# Design review of an antibody Fv against Dps

The target was Dps, a DNA-binding ferritin-like protein.

Target sequence: MIEDLVSRVFAMRNAAHLAHWSTKSYAEHKALGKFYDELIDKIDSIIEAYQGWFGLIGEVRMIVMSKKDIAEAIRTDLTWMGANRDKICKKNTMMENLIDDLMQLYSTTHYKLVNLK

Starting Fv, numbered sequentially along each chain: VH: DVQLQESGPSLVKPSQTLSLTCSVTGDSFTSRRWSWIRKFPGNRLEYMGYVDDKGDTDYNPSLKSRISITRDTSKNQYYLDLNSVTTEDTATYYCANGLGKYWGQGTLVTVSA VL: DIVLTQSPATLSVTPGNSVSLSCRASQSIIFAYHWYQQKSHESPRLLIKFVSMRASGIPSRFSGSGSGTDFTLSINSVETEDFGMYFCQQSDDDPPTFGGGTKLEIK

Computed backbone of the complex, before any changes:
Amino acid sequence: MIEDLVSRVFAMRNAAHLAHWSTKSYAEHKALGKFYDELIDKIDSIIEAYQGWFGLIGEVRMIVMSKKDIAEAIRTDLTWMGANRDKICKKNTMMENLIDDLMQLYSTTHYKLVNLK
Amino acid sequence: DVQLQESGPSLVKPSQTLSLTCSVTGDSFTSRRWSWIRKFPGNRLEYMGYVDDKGDTDYNPSLKSRISITRDTSKNQYYLDLNSVTTEDTATYYCANGLGKYWGQGTLVTVSA
Amino acid sequence: DIVLTQSPATLSVTPGNSVSLSCRASQSIIFAYHWYQQKSHESPRLLIKFVSMRASGIPSRFSGSGSGTDFTLSINSVETEDFGMYFCQQSDDDPPTFGGGTKLEIK
């Protein structure tokens, strides 16, 4: 389960970076820039904590996100994280705090992208 | 688990700077947002802002000209400075972390002449 | 800023009965919506995060629901320890904002 999270986060980071380059909205440009930068730091902290508690993660499959709408992509993965939170965290309080922090980033970023006018 | 404790003066005069310290003990991996929240008389809560692990801050726009939140990772402390206070800044001040999971006990700060 | 309006301001209930507390947002919120309890002389206590996820150690009689602008905290079979203030919070839009609170008191 943790390996699937990593796969999704790496795909999302790349998709957000590409959307950051292609947008003509200054507000969207800033929101996506902050988003993909913070993603890498957050996933690194999550995996370091996971490996400290549970040992090395397995093979991570690199996936390509083919979503056309970055806000919809963020929403989709936020829903997936909510549904799988307990499986990812394994009842570990530190993991729960870190995953909740990641979900907060997705939620705030989604809000900004949808409500920019 | 994480424990938070506010400290600082309970009385501040108008126009002075209110300075508070939050001392953090326990697991340092719990959250990257080190926040201040205050509760006014009448039960109104206001999110004041945060400082994160990288030293980046995000402040409530209503306070952005007067507020500074800083941290000292070697002491596991973070700080609130609120400049040019008035009696309207009288409130109970809380430090908080973990997206609202952890709160200090709160400290009442009264601003009066 | 997103304004959160809580209703009712005060809710009187006999222990054992169930209640629902309402929070309405001035703009749609999709996920980062939370509920806190605060008893006299205590710090706020996180009850529900992300609309419907109970925080660790929170009894199952507490549940959250809602979407868009309308959110509800439900307490089944209120116990005497549940009396106090309840606040909703959003953290989708910066700055995070809180509702004005609902006081839950014994009838």
């Amino acid at each position: 389960m943790i390996e699937d999270l990593v796969s999704r986060v790496f795909a999302m980071r790349n998709a957000a970076h590409l959307a950051h380059w292609s947008t003509k909205s200054y507000a969207e440009h800033k929101a996506l820039g902050k988003f993909y930068d913070e993603l890498i730091d957050k996933i690194d902290s999550i995996i370091e904590a996971y490996q400290g508690w549970f040992g090395l993660i397995g093979e991570v499959r690199m996936i390509v996100m083919s979503k056309k709408d970055i806000a919809e992509a963020i929403r989709t993965d936020l829903t997936w994280m909510g549904a799988n939170r307990d499986k990812i965290c394994k009842k570990n309080t530190m993991m729960e705090n870190l995953i909740d922090d990641l979900m907060q980033l997705y939620s705030t970023t989604h809000y900004k992208l949808v409500n920019l006018k | 688990d994480v424990q938070l404790q506010e400290s600082g003066p309970s009385l501040v005069k108008p126009s002075q700077t209110l300075s508070l310290t939050c001392s953090v003990t326990g697991d340092s991996f719990t959250s990257r947002r080190w926040s201040w929240i205050r509760k006014f008389p009448g039960n109104r809560l206001e999110y004041m802002g945060y400082v994160d692990d990288k030293g980046d801050t995000d402040y409530n726009p209503s306070l952005k000209s007067r507020i500074s939140i800083t941290r000292d990772t070697s002491k596991n402390q973070y700080y609130l400075d609120l400049n040019s206070v008035t009696t309207e800044d009288t409130a109970t001040y809380y430090c908080a972390n973990g997206l609202g999971k952890y709160w200090g006990q709160g400290t009442l700060v009264t601003v009066s002449a | 800023d997103i304004v959160l309006t809580q209703s009712p301001a005060t809710l009187s209930v006999t222990p054992g009965n169930s209640v629902s507390l309402s929070c309405r947002a001035s703009q749609s919120i999709i996920f980062a919506y939370h509920w806190y309890q605060q008893k006299s002389h205590e710090s706020p206590r996180l009850l529900i995060k992300f609309v419907s996820m109970r925080a660790s150690g929170i009894p199952s009689r507490f549940s959250g629901s809602g979407s868009g602008t309308d959110f509800t905290l439900s307490i089944n079979s209120v116990e005497t320890e549940d009396f106090g203030m309840y606040f909703c919070q959003q953290s989708d839009d910066d700055p995070p904002t809180f509702g004005g609170g609902t006081k839950l008191e014994i009838k």

All structures and effects on binding described here were computed, not measured.

1. Heavy R32S replaced a CDR-H1 arginine that only grazed target Asp101. The variant came out ahead in the prediction and was carried forward. Ser32 hydrogen-bonded to target Lys42, although heavy Asp52 moved near the like-charged target Glu38 and light Ala32 lost its backbone hydrogen bond to target Ser107. A small, neutral side chain probably suited the nearby lysine better than another positive charge.

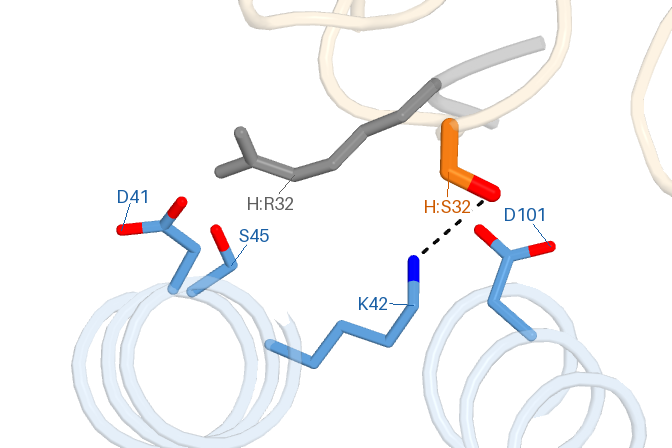
Heavy R32S is shown with target Asp41, Lys42, Ser45 and Asp101, the old side chain in gray, the new in orange and the target residues in blue. Here and below, any dashes link polar atoms that lie close in one sampled model; the discussion ignores those that don't recur across predictions.

2. Heavy S28G removed a CDR-H1 side chain that had no stable contact with Dps. The substitution was predicted to be neutral and was not kept. Glycine made no contact either, and separating heavy Asp52 from target Glu38 brought no evident gain.

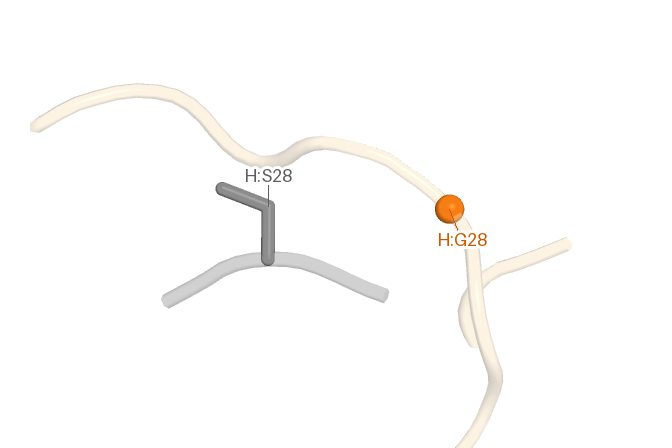
Heavy S28G is shown with the earlier binder superimposed on the new pose.

3. Light D92E lengthened a CDR-L3 aspartate that hydrogen-bonded to target Ser107 and lay against Tyr111. It outperformed the best design so far in silico and was adopted. Glu92 rested against both residues and formed a backbone hydrogen bond with target Thr108, while light Ser91 lost its bond to Thr108 and light Gln27 its bond to Tyr111. The extra methylene may have improved the fit along this helix.

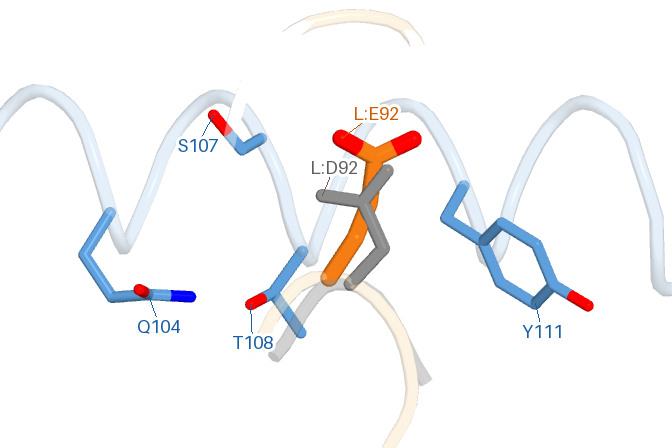
Light D92E is shown with target Gln104, Ser107, Thr108 and Tyr111.

4. Heavy K101S shortened a CDR-H3 lysine in marginal contact with target Thr93 and Asn97. The change was expected to hurt, so lysine stayed. Serine did not engage the target, and heavy Leu99 came away from target Gln104, though heavy Ser31 gained contact with target Leu98. The lysine may have helped position its loop.

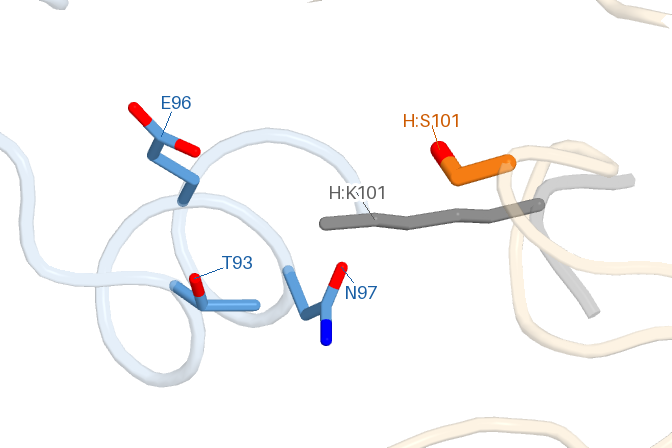
Heavy K101S appears beside target Thr93, Glu96 and Asn97.

5. Light H34T exchanged a CDR-L1 histidine that brushed target Gln104. The variant fell far behind in the prediction and was dropped. Threonine had no lasting contact; light Glu92 left target Ser107, and heavy Ser32 lost a backbone hydrogen bond to target Asp101. Other contacts formed, suggesting that histidine influenced how both chains were seated.

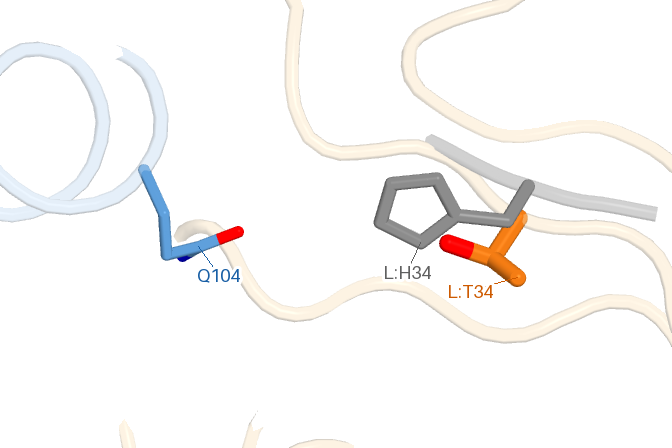
Light H34T is shown with target Gln104.

6. Light Y33F took the hydroxyl off a CDR-L1 tyrosine that did not engage Dps. This was predicted to be beneficial, and it was retained. Phenylalanine also stayed off the target and no other contact changed, so the contacts left the gain unexplained.

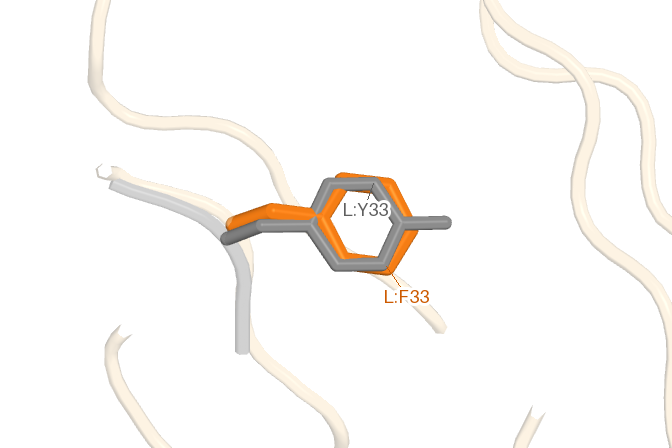
Light Y33F is shown with no target residue near enough to draw.

7. Light E92D restored aspartate where glutamate lay against target Ser107 and Tyr111. The reversal was expected to reduce affinity, and Glu92 stayed. Aspartate held on to Tyr111 but not Ser107, supporting the idea that reach mattered, since the charge was the same.

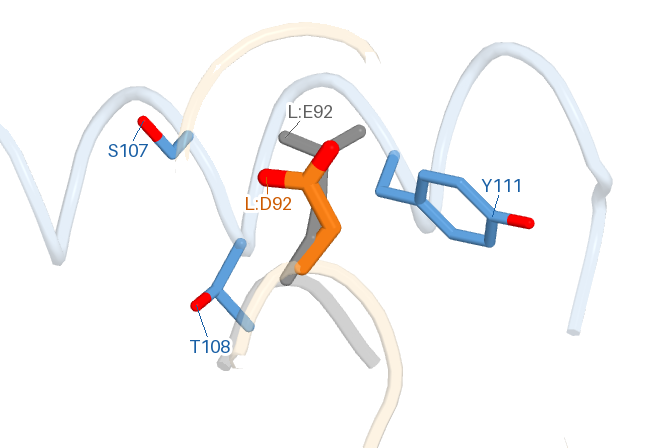
Light E92D appears with target Ser107, Thr108 and Tyr111.

8. Heavy K101N put an amide in place of the lysine skirting target Thr93 and Asn97. It underperformed badly in silico and was discarded. Asn101 hydrogen-bonded to Asn97, but heavy Leu99 again lost target Gln104. Both replacements thus disturbed the same neighbor, hinting that the loop relied on lysine's length or charge.

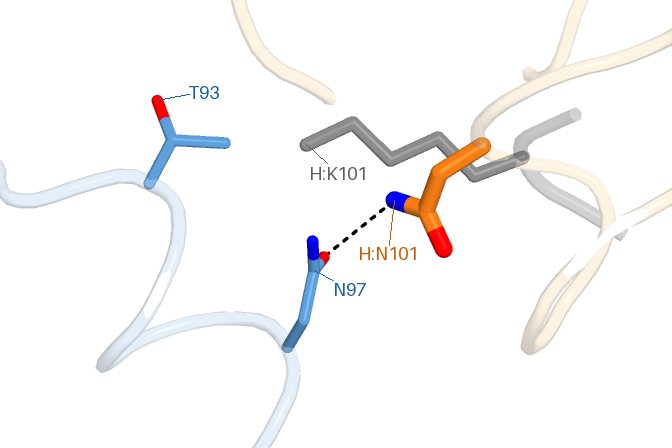
Heavy K101N is shown with target Thr93 and Asn97.

9. Heavy Y102F removed the hydroxyl from a CDR-H3 tyrosine that hydrogen-bonded to target Asn97. The substitution was predicted to be deleterious and was not kept. Phenylalanine made no stable contact, so the hydroxyl was probably this residue's link to the target.

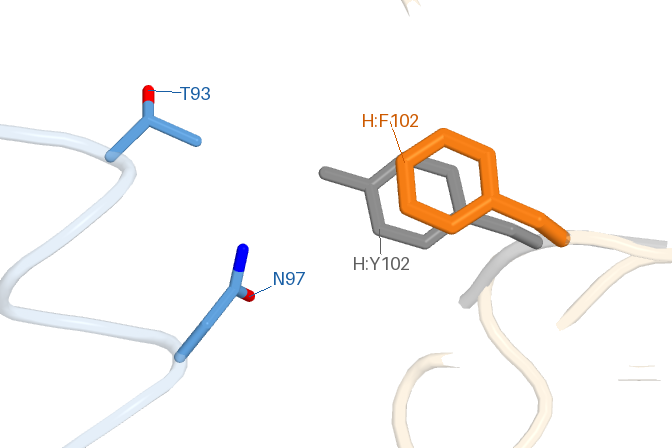
Heavy Y102F appears beside target Thr93 and Asn97.

10. Light D93F placed an aromatic ring where a CDR-L3 aspartate met target Tyr111. In the prediction it came out far behind the best design so far and was set aside. The modelled pose was too uncertain to assign new contacts or a cause.

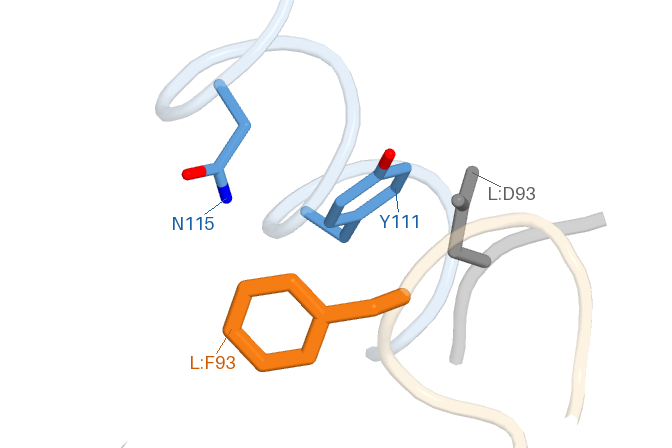
Light D93F is shown with target Tyr111 and Asn115.

11. Light I30Y enlarged a CDR-L1 isoleucine nestled against target Arg75 and His110. It was expected to hurt and was rejected. Tyrosine kept His110 but traded Arg75 for target Val114, and light Phe31 lost target Met103. The ring may have been too bulky to sit where isoleucine had.

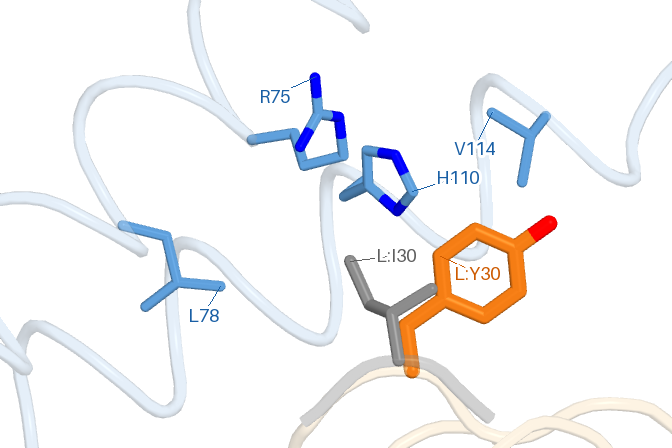
Light I30Y appears with target Arg75, Leu78, His110 and Val114.

12. Heavy Y102A cut the tyrosine bonded to target Asn97 back to a methyl group. Affinity was expected to drop sharply, so tyrosine remained. Alanine did not reach the target, and heavy Ser32 lost its backbone bond to target Asp101. The larger penalty than with phenylalanine suggested that the ring also contributed, perhaps as structural support.

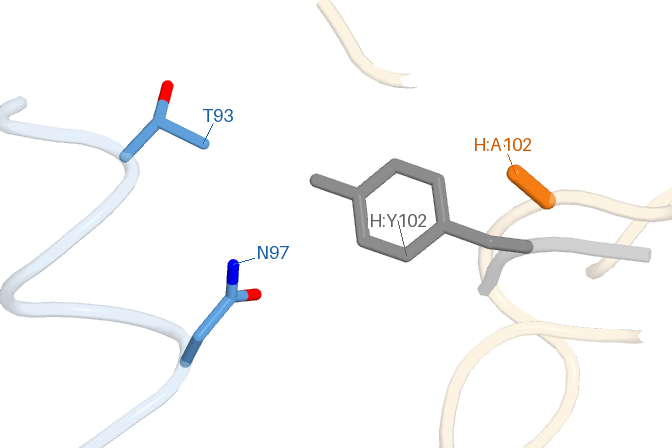
Heavy Y102A is shown with target Thr93 and Asn97.

13. Heavy D58V and light I30L together replaced a CDR-H2 aspartate with no persistent target contact and the isoleucine against target Arg75 and His110. The pair was expected to enhance affinity, and both were carried forward. Leu30 kept those contacts and added target Leu78, while Val58 stayed clear of Dps. Heavy Arg33 now met target Gln104, and light Met53 reached target Met103. Better nonpolar packing was a plausible cause, but neither substitution was tested alone.

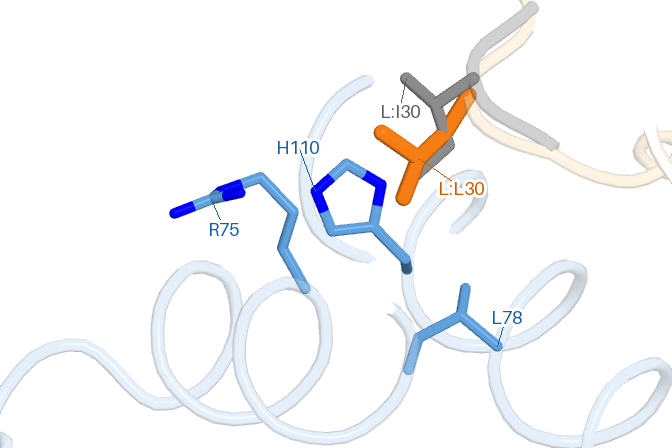
Light I30L is shown with target Arg75, Leu78 and His110.

14. Heavy F29L changed a CDR-H1 phenylalanine that had touched target Met94 in the starting design but no longer held a contact. It was predicted to be strongly deleterious and was dropped. Leucine made no contact, heavy Ser32 lost its bond to target Asp101, and heavy Arg33 and Leu99 both left target Gln104. The ring probably braced the heavy-chain loops.

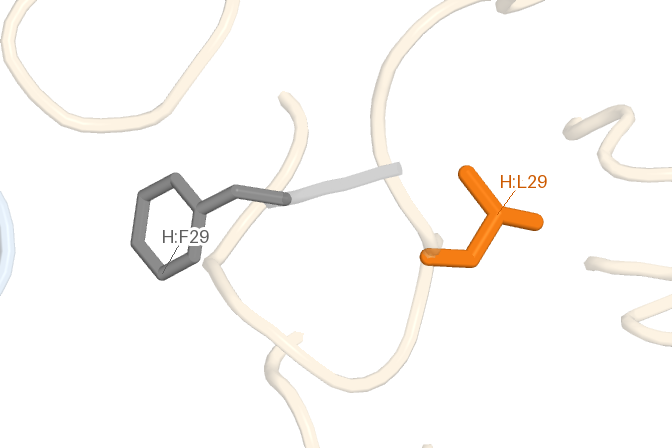
Heavy F29L is shown with the earlier binder overlaid on the new pose.

15. Heavy R33S shortened the CDR-H1 arginine lying against target Gln104. This variant underperformed in silico, and arginine was retained. Serine seemed too short to reach the target, and a new contact between heavy Leu99 and target Asp101 did not compensate.

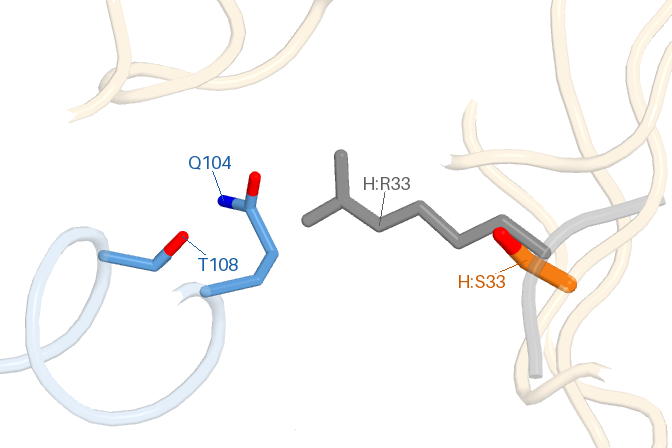
Heavy R33S appears beside target Gln104 and Thr108.

16. Heavy S31R and light D93V replaced a CDR-H1 serine hydrogen-bonded to target Asp101 and the aspartate against target Tyr111. The combination came out far behind in the prediction, and neither was kept. Arg31 bonded instead to target Ser45 and the Asp41 backbone, while Val93 stayed on Tyr111. Heavy Ser32, light Ile2 and light Leu30 lost target Asp101, Tyr111 and Leu78, respectively. The binder may have shifted, though the effects of the two substitutions could not be separated.

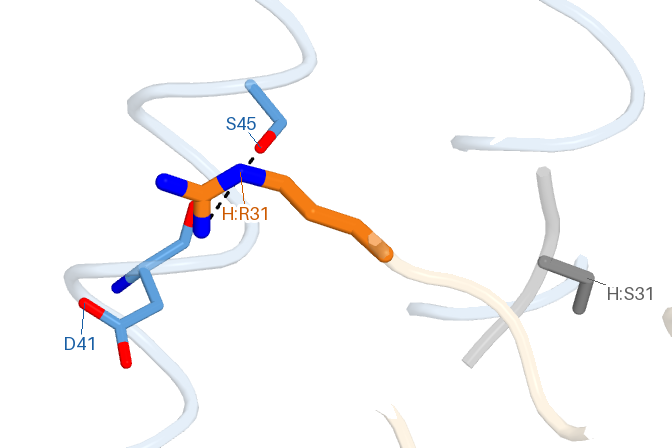
Heavy S31R is shown with target Asp41 and Ser45, with the earlier binder superimposed on the new pose.

17. Light D93E extended the aspartate beside target Tyr111 by a methylene. It was expected to reduce affinity and was not adopted. Glutamate added a hydrogen bond to Tyr111, but light Leu30 lost target Leu78. Accommodating the longer side chain may have cost packing elsewhere.

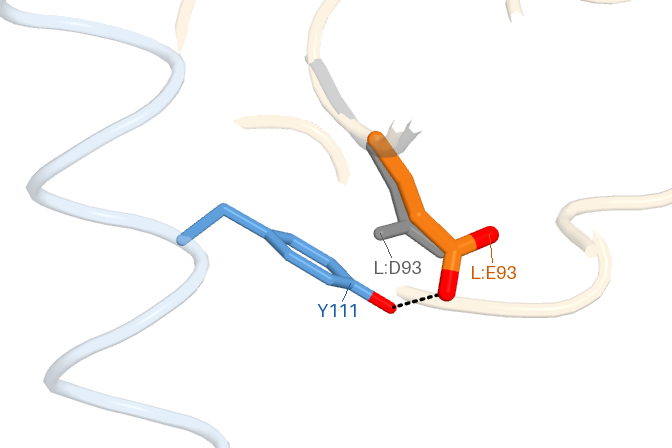
Light D93E appears with target Tyr111.

18. Light L30M put an unbranched side chain in place of the leucine touching target Arg75, Leu78 and His110. The prediction showed little difference, and leucine stayed. Methionine kept Arg75 and His110 but not Leu78, and light Glu92 slipped off target Ser107, suggesting that neither lost contact was decisive by itself.

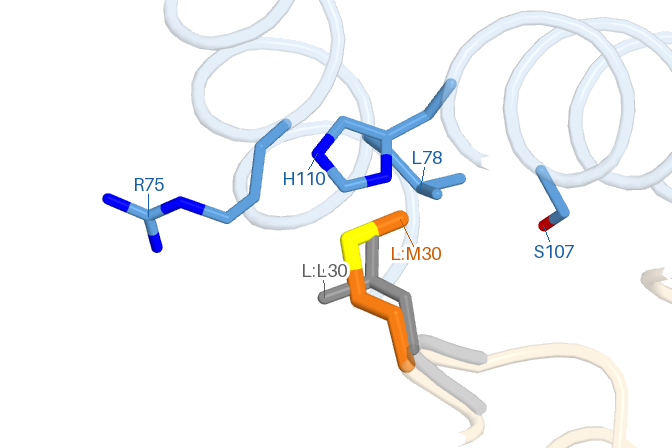
Light L30M is shown with target Arg75, Leu78, Ser107 and His110.

The best design overall was variant 13, carrying heavy R32S and D58V with light I30L, Y33F and D92E. It far outperformed the starting Fv in silico, and its interface was modelled with confidence.

Final sequence: VH: DVQLQESGPSLVKPSQTLSLTCSVTGDSFTSSRWSWIRKFPGNRLEYMGYVDDKGDTVYNPSLKSRISITRDTSKNQYYLDLNSVTTEDTATYYCANGLGKYWGQGTLVTVSA VL: DIVLTQSPATLSVTPGNSVSLSCRASQSILFAFHWYQQKSHESPRLLIKFVSMRASGIPSRFSGSGSGTDFTLSINSVETEDFGMYFCQQSEDDPPTFGGGTKLEIK

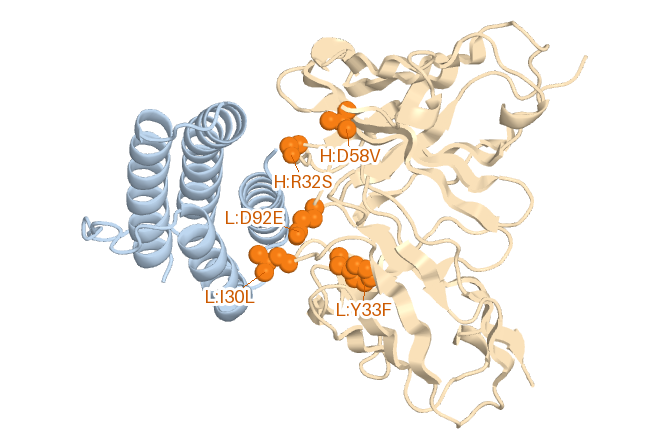
The final complex is shown with Dps in pale blue, the Fv in pale orange and the side chains that differ from the start as orange spheres.

The predictions favored a binder that covered this helical face of Dps with both nonpolar and polar contacts. Light Leu30, Phe31, Phe50 and Met53 covered the patch around target Leu78 and Met103, with leucine or methionine suiting position 30. Light Ile2, Glu92 and Asp93 surrounded target Tyr111, where the longer acid was preferred at 92 and the shorter at 93. Heavy Arg33, heavy Leu99 and light Ser91 converged on target Gln104. Small serines at heavy 31 and 32 bonded to target Asp101, and heavy Tyr102, best with both ring and hydroxyl, bonded to target Asn97. Salt bridges from heavy Lys54 to target Asp41 and from light Lys49 to target Asp100 completed the interface, though neither was varied.

The predictions disfavored aromatic side chains at light 30 and 93, and the replacements tried for heavy Phe29, heavy Lys101 and light His34, even though those residues scarcely met the target. An added hydrogen bond was a poor guide by itself: the one between light Gln27 and target Tyr111 returned in many variants that underperformed. Changes that preserved the existing packing generally fared better in the models than those that exchanged it for a new polar contact.